# Designing a minibinder for a helical patch on a DUF4286 protein

A histidine sits among two isoleucines and a proline on the surface of our target, a bacterial DUF4286 family protein. The design here is a 78-residue helical minibinder modelled against that patch.

Target sequence: MKYAIVITYSFHPAWLQKTWQEREDYTRIHVEPIFASYAGKVSVRLFDAEAFSTRYSDFMLLETEDLKDYYYMIETLRESQLFKDNLVEFKEVILGIEDGFRNYERDVLNHPNP

Starting binder: SLEEAVVDTVSFVKAALIKLKGDPEKRKKFLKKVAKEGEEIGVTPEVVKEAIELAKKYDDPEMKETAEALEELLKMLQ

Predicted starting complex, target first:
Amino acid sequence: MKYAIVITYSFHPAWLQKTWQEREDYTRIHVEPIFASYAGKVSVRLFDAEAFSTRYSDFMLLETEDLKDYYYMIETLRESQLFKDNLVEFKEVILGIEDGFRNYERDVLNHPNP
Amino acid sequence: SLEEAVVDTVSFVKAALIKLKGDPEKRKKFLKKVAKEGEEIGVTPEVVKEAIELAKKYDDPEMKETAEALEELLKMLQ
């Protein structure tokens, strides 16, 4: 069973005041190691959304087969310097199961898949 | 550059420690392997000294553990 999670978020002014190089170094030190440590357990893709939303500036797409891996990665991120410095705010979390209803039809209702 | 190697070293060690969380035997083996093999990828005593100073600028739990591990690594290199 594969889960997809979308987290929308925005950066606070303290982040926006950083230069491009400061943001790059900060991300490599504080964020990338957390995502890298969960490689193979949680896939992470980051998307710029500032031109498409007034409610959030970014979102991330997370995929995992085990929600425990997702949960631990998020708790690790929440205790990191990124949150300790109050640089981001999570807005919405959307969770779904890939092919959840299609698999229910096949496995529980015994409807053949095409 | 030295600055790039320092950032890379902090990032590399931090990622490994998060992955190895709660396993002191694997942590020790990891650090010994880095001490023996890391110079080929730029993990020299000079880089490690600067990486310790960089990690100590921060006070979150993972960076505190990273600083401690880097200090242990430096002892292994000396």
């Amino acid at each position: 069973m594969k889960y997809a999670i979308v987290i929308t978020y925005s950066f606070h002014p303290a982040w926006l005041q950083k230069t491009w190089q400061e943001r790059e170094d900060y991300t490599r030190i504080h964020v990338e190691p957390i995502f890298a440590s969960y490689a193979g357990k949680v896939s992470v893709r980051l998307f710029d959304a500032e031109a498409f939303s007034t409610r959030y500036s970014d979102f991330m797409l997370l995929e995992t087969e085990d929600l425990k891996d997702y949960y631990y990665m998020i708790e690790t991120l929440r205790e990191s310097q990124l949150f300790k410095d109050n640089l981001v705010e999570f807005k919405e979390v959307i969770l779904g199961i890939e092919d959840g209803f299609r698999n229910y039809e096949r496995d529980v209702l015994n409807h053949p898949n095409p | 550059s030295l600055e790039e190697a320092v950032v890379d070293t902090v990032s590399f060690v931090k990622a490994a420690l998060i992955k190895l969380k709660g396993d002191p035997e694997k942590r020790k083996k990891f650090l010994k392997k880095v001490a023996k093999e890391g110079e080929e990828i730029g993990v020299t005593p000079e880089v490690v000294k600067e990486a310790i100073e960089l990690a100590k600028k921060y006070d979150d739990p993972e960076m505190k553990e990273t600083a401690e591990a880097l200090e242990e690594l430096l002892k292994m290199l000396q």

The histidine is H30, with I29, P33 and I34 nearby. R28 lies to one side, and T76, E79, S80, Q81 and K84 to the other. Every structure and outcome here comes from structure prediction, with no assay behind it.

Each step is compared with the reference, meaning the best design so far. Mutations are always in the binder, and the residues they contact are the target's.

## Helix 1 and the loop before helix 4

Step 1 is E4A+I18M. E4 grazes R28, while I18 rests against I34, S37 and T76. The model estimates much weaker binding and cannot place the binder reliably. Flexible methionine may fill this spot less well than branched isoleucine, though E4A could also contribute.

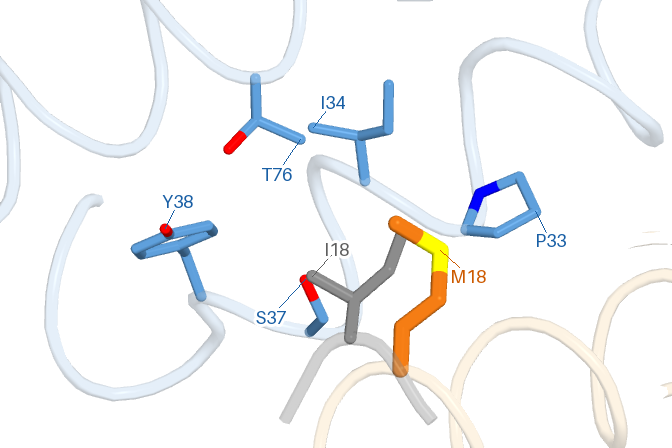
I18M beside target I34, S37 and T76, with the old side chain gray, the new one orange and the target's residues blue. In every panel, a dashed line is a polar contact in that particular model; a bond that most other predictions lack is treated as absent in the text.

Step 2 is K19A+Y58I+D60E. K19 touches S37, Y58 lies against H30 and Q81, and D60 contacts S80 and Q81, hydrogen bonding to the latter through its backbone. Predicted affinity falls sharply, with no dependable complex. Isoleucine may lack the reach of the tyrosine ring, but the mutations can't be separated.

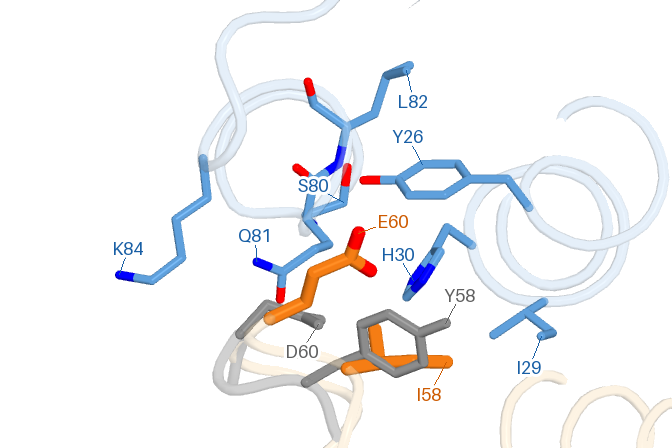
D60E and Y58I, laid onto the earlier pose, near target H30, S80 and Q81.

Step 3 is K32E+P61Q. K32, in helix 2, has no lasting target contact, and P61, in helix 4, just brushes E79. With this pair, predicted binding improves, so it becomes the reference.

Neither new side chain holds on to the target. Elsewhere, D59 gains a salt bridge and backbone hydrogen bond with K84, S11 settles against R28, and E62 moves away from the like-charged E79. I18 and E62 lose their packing on T76. Removing proline may let the neighboring loop adjust, although K32E could matter too.

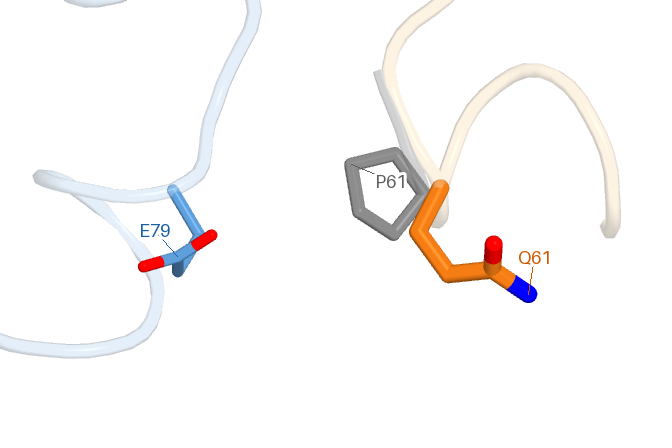
P61Q near target E79.

## Contacts from R28 across to K84

Step 4 is V7Y+D60K+E62S. V7 sits against R28 and I29, D60 against S80 and Q81, and E62 lightly meets T76 and S80. If these are applied, binding is expected to go far down, and no clear binding mode emerges. Tyrosine may crowd the space valine fits, and the other changes may unsettle the loop.

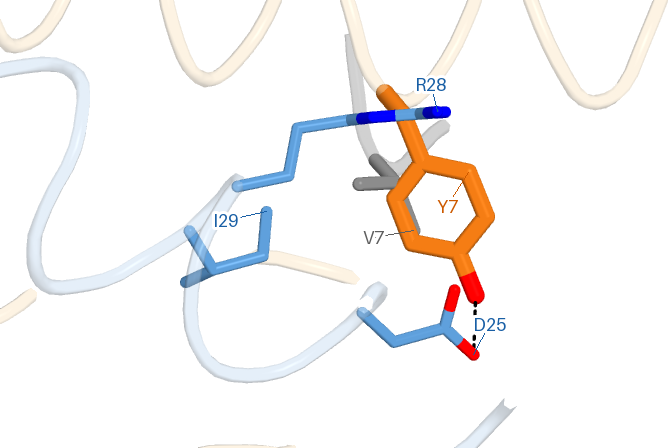
V7Y beside target D25, R28 and I29.

Step 5 is K14R+A15L. K14 hydrogen bonds to the backbone of I29 and H30, and both binder residues lean on P33. Carrying these, the modelled complex appears far less stable than the reference, and its geometry is uncertain. Arginine keeps the charge, but its broad tip may not suit backbone carbonyls the way lysine's compact amine does here. Leucine also adds bulk against P33.

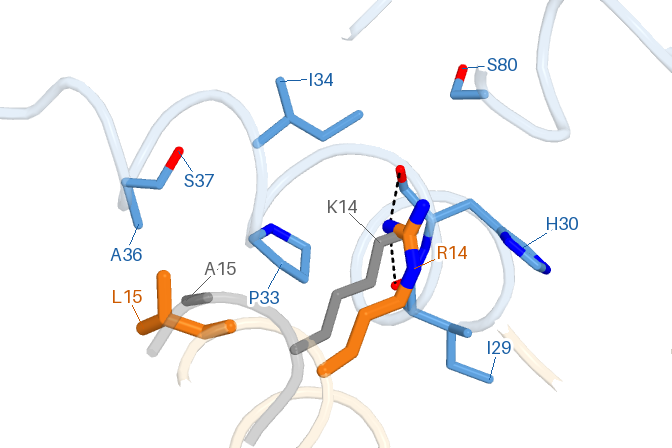
K14R and A15L near target I29, H30 and P33.

Step 6 is V10F+D59F. V10 only skims I29, whereas D59 hydrogen bonds with Q81 and K84 and forms a salt bridge with K84. The model estimates a large loss of binding and finds no convincing arrangement. Phenylalanine cannot reproduce aspartate's polar side-chain interactions, and a ring at position 10 may not fit.

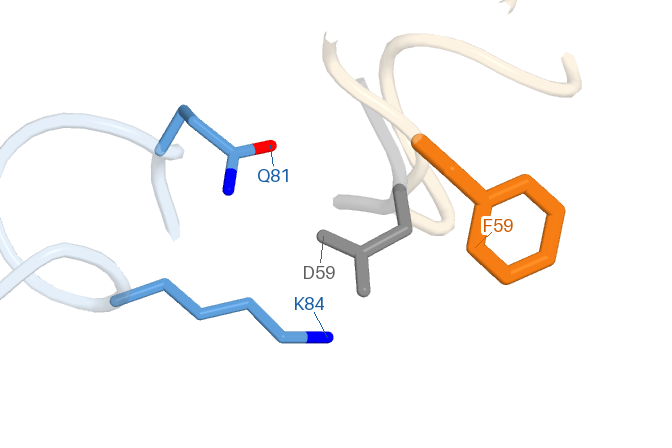
D59F, laid onto the earlier pose, beside target Q81 and K84.

## Helix 4 and its neighbors

Step 7 is F12K+L20Q+E62Q. F12 and L20 make no persistent target contact, and E62 lightly touches T76 and S80. Predicted affinity increases, and all three mutations are carried forward.

Q62 hydrogen bonds to the T76 backbone and nestles against S80, while K12 and Q20 stay off the target. K14 now packs against H30 and I18 regains T76, though K14 loses its bond to I29 and S11 its packing on R28. An amide can donate a hydrogen bond and brings no negative charge near E79, which makes E62Q a plausible contributor, but it isn't tested alone.

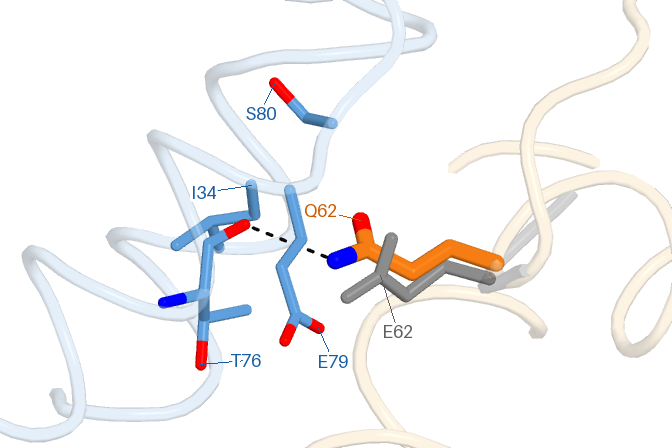
E62Q among target T76, E79 and S80.

Step 8 is D60L+M63R. D60 contacts S80 and Q81, and M63 covers I29 and H30. With these, predicted binding weakens greatly, leaving no trustworthy placement. Arginine probably pays a price for putting charge against hydrophobic I29, and leucine may suit the polar surroundings of position 60 poorly.

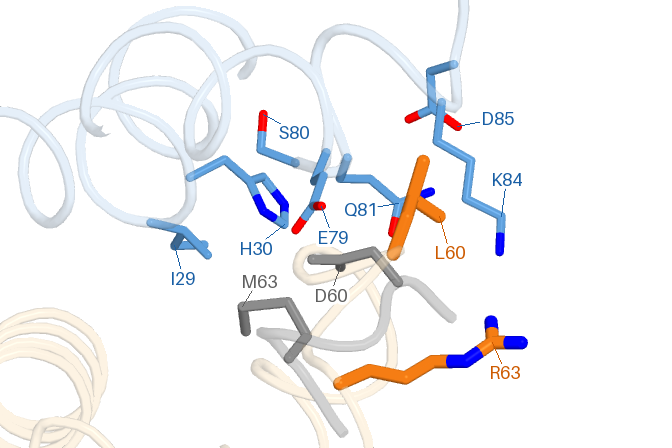
D60L and M63R, laid onto the earlier pose, near target I29, H30, S80 and Q81.

## The face of helix 1

Step 9 is D8P+S11N. D8 forms a salt bridge with R28, and S11 hydrogen bonds to that arginine's backbone. If both are applied, binding is predicted to drop steeply, and the docking becomes ambiguous. Proline removes the charge partner and probably distorts the helix, while asparagine may be too large for serine's place.

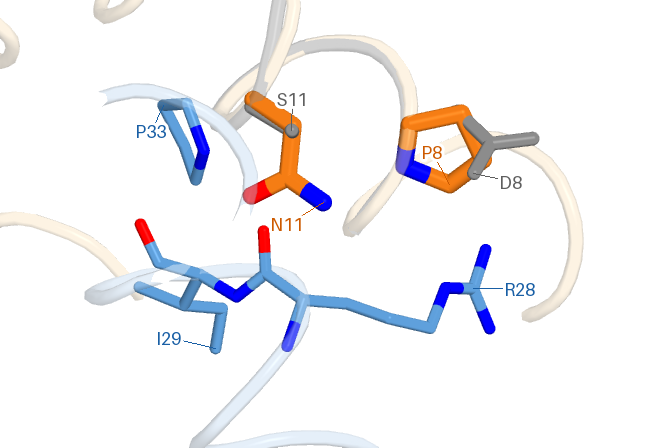
S11N and D8P, laid onto the earlier pose, near target R28, I29 and P33.

Step 10 is V10Y+K14Y. V10 grazes I29, while K14 bonds to the H30 backbone and lies along H30 and P33. Carrying both tyrosines, the complex appears much less stable in the model, with no settled orientation. The rings may crowd the interface, and neither supplies lysine's amine.

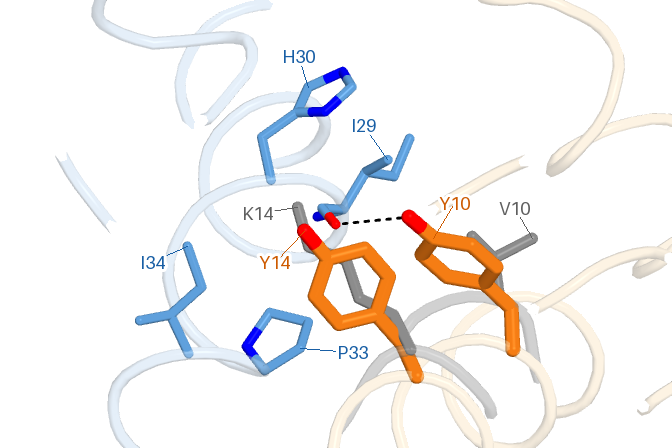
K14Y and V10Y near target I29, H30, P33 and I34.

Step 11 is V7Q+K14I. V7 rests on R28, and K14 has the same H30 and P33 contacts. The model estimates greatly diminished binding and offers no credible structure for the pair. Isoleucine's side chain cannot hydrogen bond, so hydrophobic contact alone may be insufficient at position 14. Losing the compact valine could add to the damage.

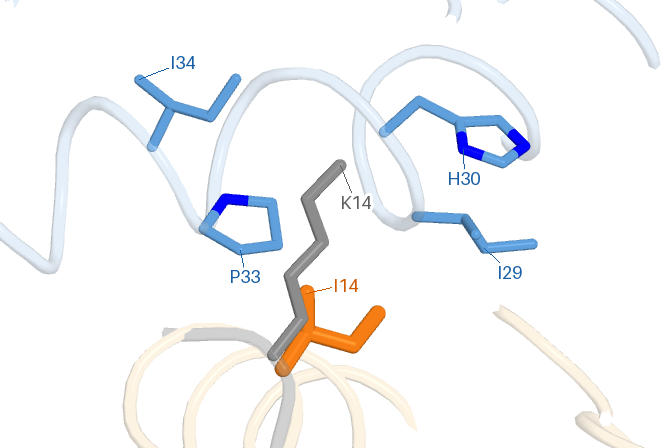
K14I beside target I29, H30, P33 and I34.

Step 12 is E4K+A16G. E4 is in marginal contact with R28, and A16 has no regular partner on the target. Computed affinity increases, making this the new reference.

Neither K4 nor G16 keeps a target contact. S11 packs against R28 again, binder E3 no longer sits near the like-charged D25, and K19 leaves S37. Helix 1 may have shifted subtly, but the contacts don't clearly explain the gain.

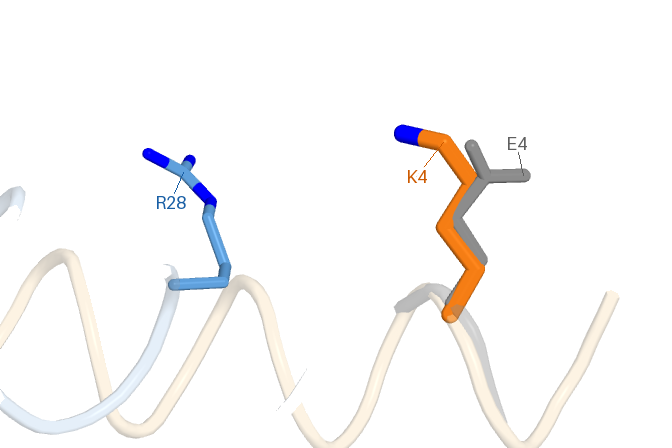
E4K near target R28.

## The P33 and S80 surfaces

Step 13 is D8W+K14L+Q62S. D8 pairs with R28, K14 bonds to the H30 backbone, and Q62 bonds to the T76 backbone while touching S80. With these, predicted binding weakens drastically, and the binder's position is unresolved. Tryptophan and leucine cannot keep the original polar interactions, and serine is probably too short to replace glutamine.

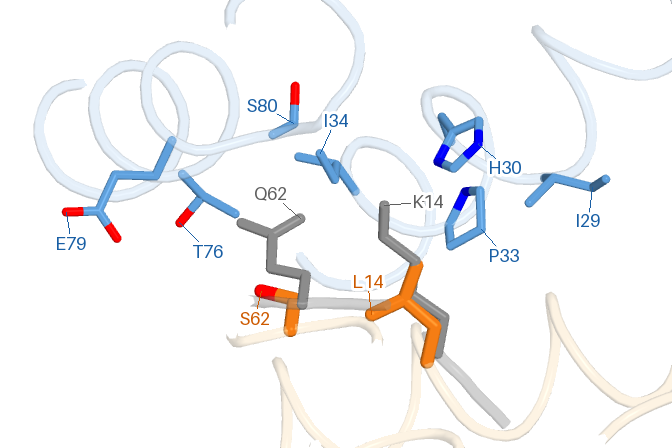
K14L and Q62S near target H30, P33, T76 and S80.

Step 14 is A15V+D60L. A15 lies against P33, and D60 meets S80 and Q81, with a backbone hydrogen bond to Q81. If this pair is applied, binding is expected to go down a long way.

V15 touches P33 and S37. L60 touches S80, Q81 and K84 but lacks the backbone bond. Meanwhile K14 loses H30 and I18 loses T76, so the new contacts seem to come at the expense of more useful ones.

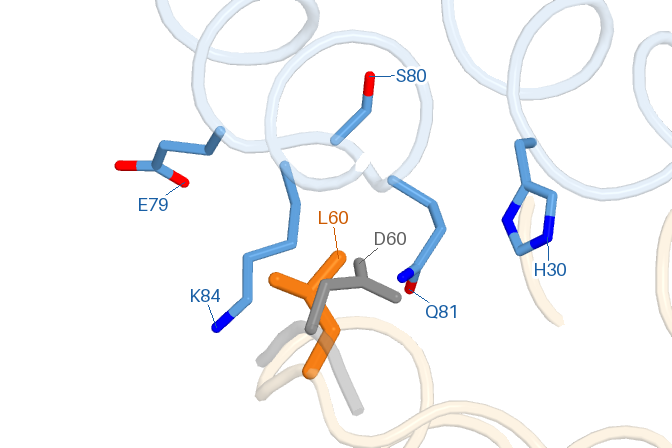
D60L beside target S80, Q81 and K84.

Step 15 is A15V+Q62R. Again A15 starts against P33, with Q62 on T76 and S80. Carrying these, the modelled complex appears less stable than the reference.

V15 touches P33 and A36, and R62 trades glutamine's contacts for a salt bridge with E79. K14 switches to the I29 backbone and K19 returns to S37. As in step 14, K14 loses H30 and I18 loses T76. That shared pattern suggests valine nudges helix 1 out of position, although A15V is never tried alone.

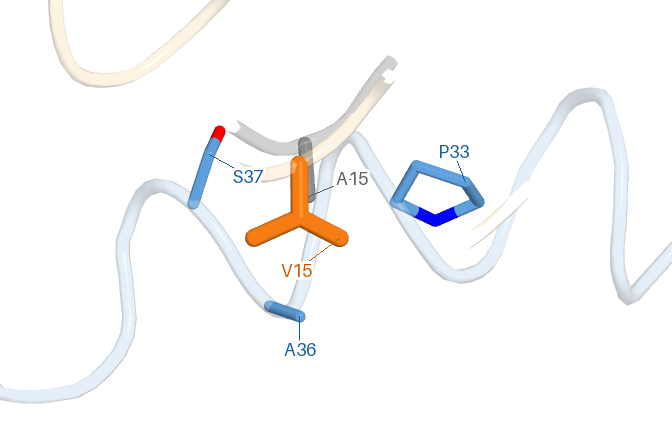
A15V near target P33, A36 and S37.

Step 16 is K14R+L54R+Y58S. K14 engages H30 and P33, L54 in helix 3 touches I29, and Y58 spans I29, H30 and Q81. Predicted affinity decreases severely, and no reliable complex forms in the model. The likely costs are charge against I29, loss of the tyrosine ring and an altered fit at position 14.

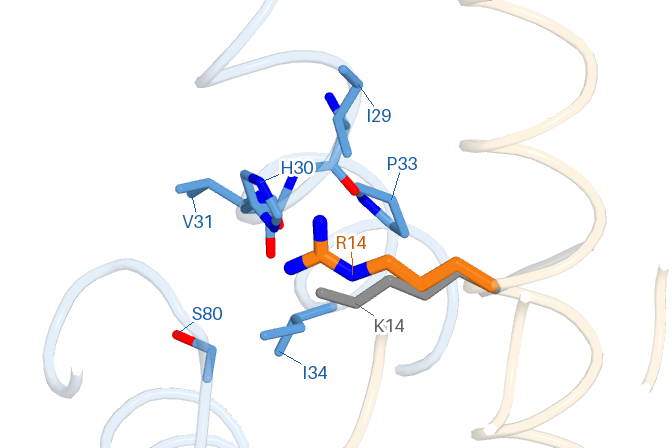
K14R, laid onto the earlier pose, near target I29, H30 and P33.

## What this target wants

The best design comes from step 12 and carries E4K+F12K+A16G+L20Q+K32E+P61Q+E62Q. It is predicted to bind far better than the start, with a confidently modelled interface.

Final binder: SLEKAVVDTVSKVKAGLIKQKGDPEKRKKFLEKVAKEGEEIGVTPEVVKEAIELAKKYDDQQMKETAEALEELLKMLQ

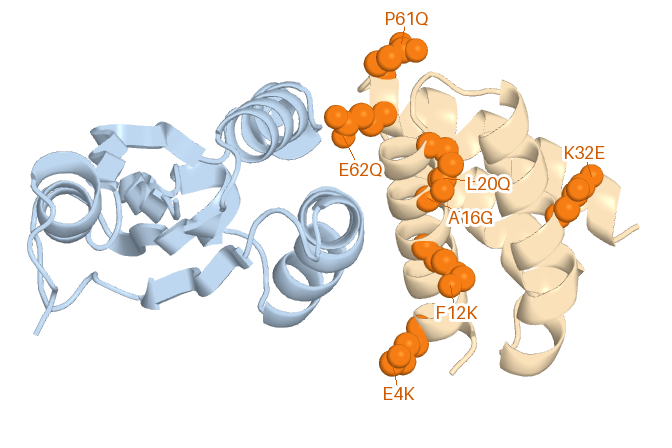
The whole final complex, with the target pale blue, the binder pale orange and side chains that differ from the start as orange spheres.

Mutations always come in groups here, so single-position preferences are inferences. Along helix 1, the predictions favor compact V7 and acidic D8 at R28, small S11 bonding to R28, and K14 reaching the H30 backbone. They also favor tiny A15 against P33 and branched, hydrophobic I18 against I34, S37 and T76.

Over I29 and H30, they favor the nonpolar cover provided by L54, Y58 and M63. Toward Q81 and K84 they favor the short, polar D59 and D60, and by T76 and S80 a neutral amide at position 62.

The predictions argue against replacing K14, even with arginine, adding bulk at positions 7, 10, 11 or 15, putting proline at position 8, or placing arginine at 54 or 63. The predicted gains all preserve the central contact residues and change only the margins of the interface or positions outside it.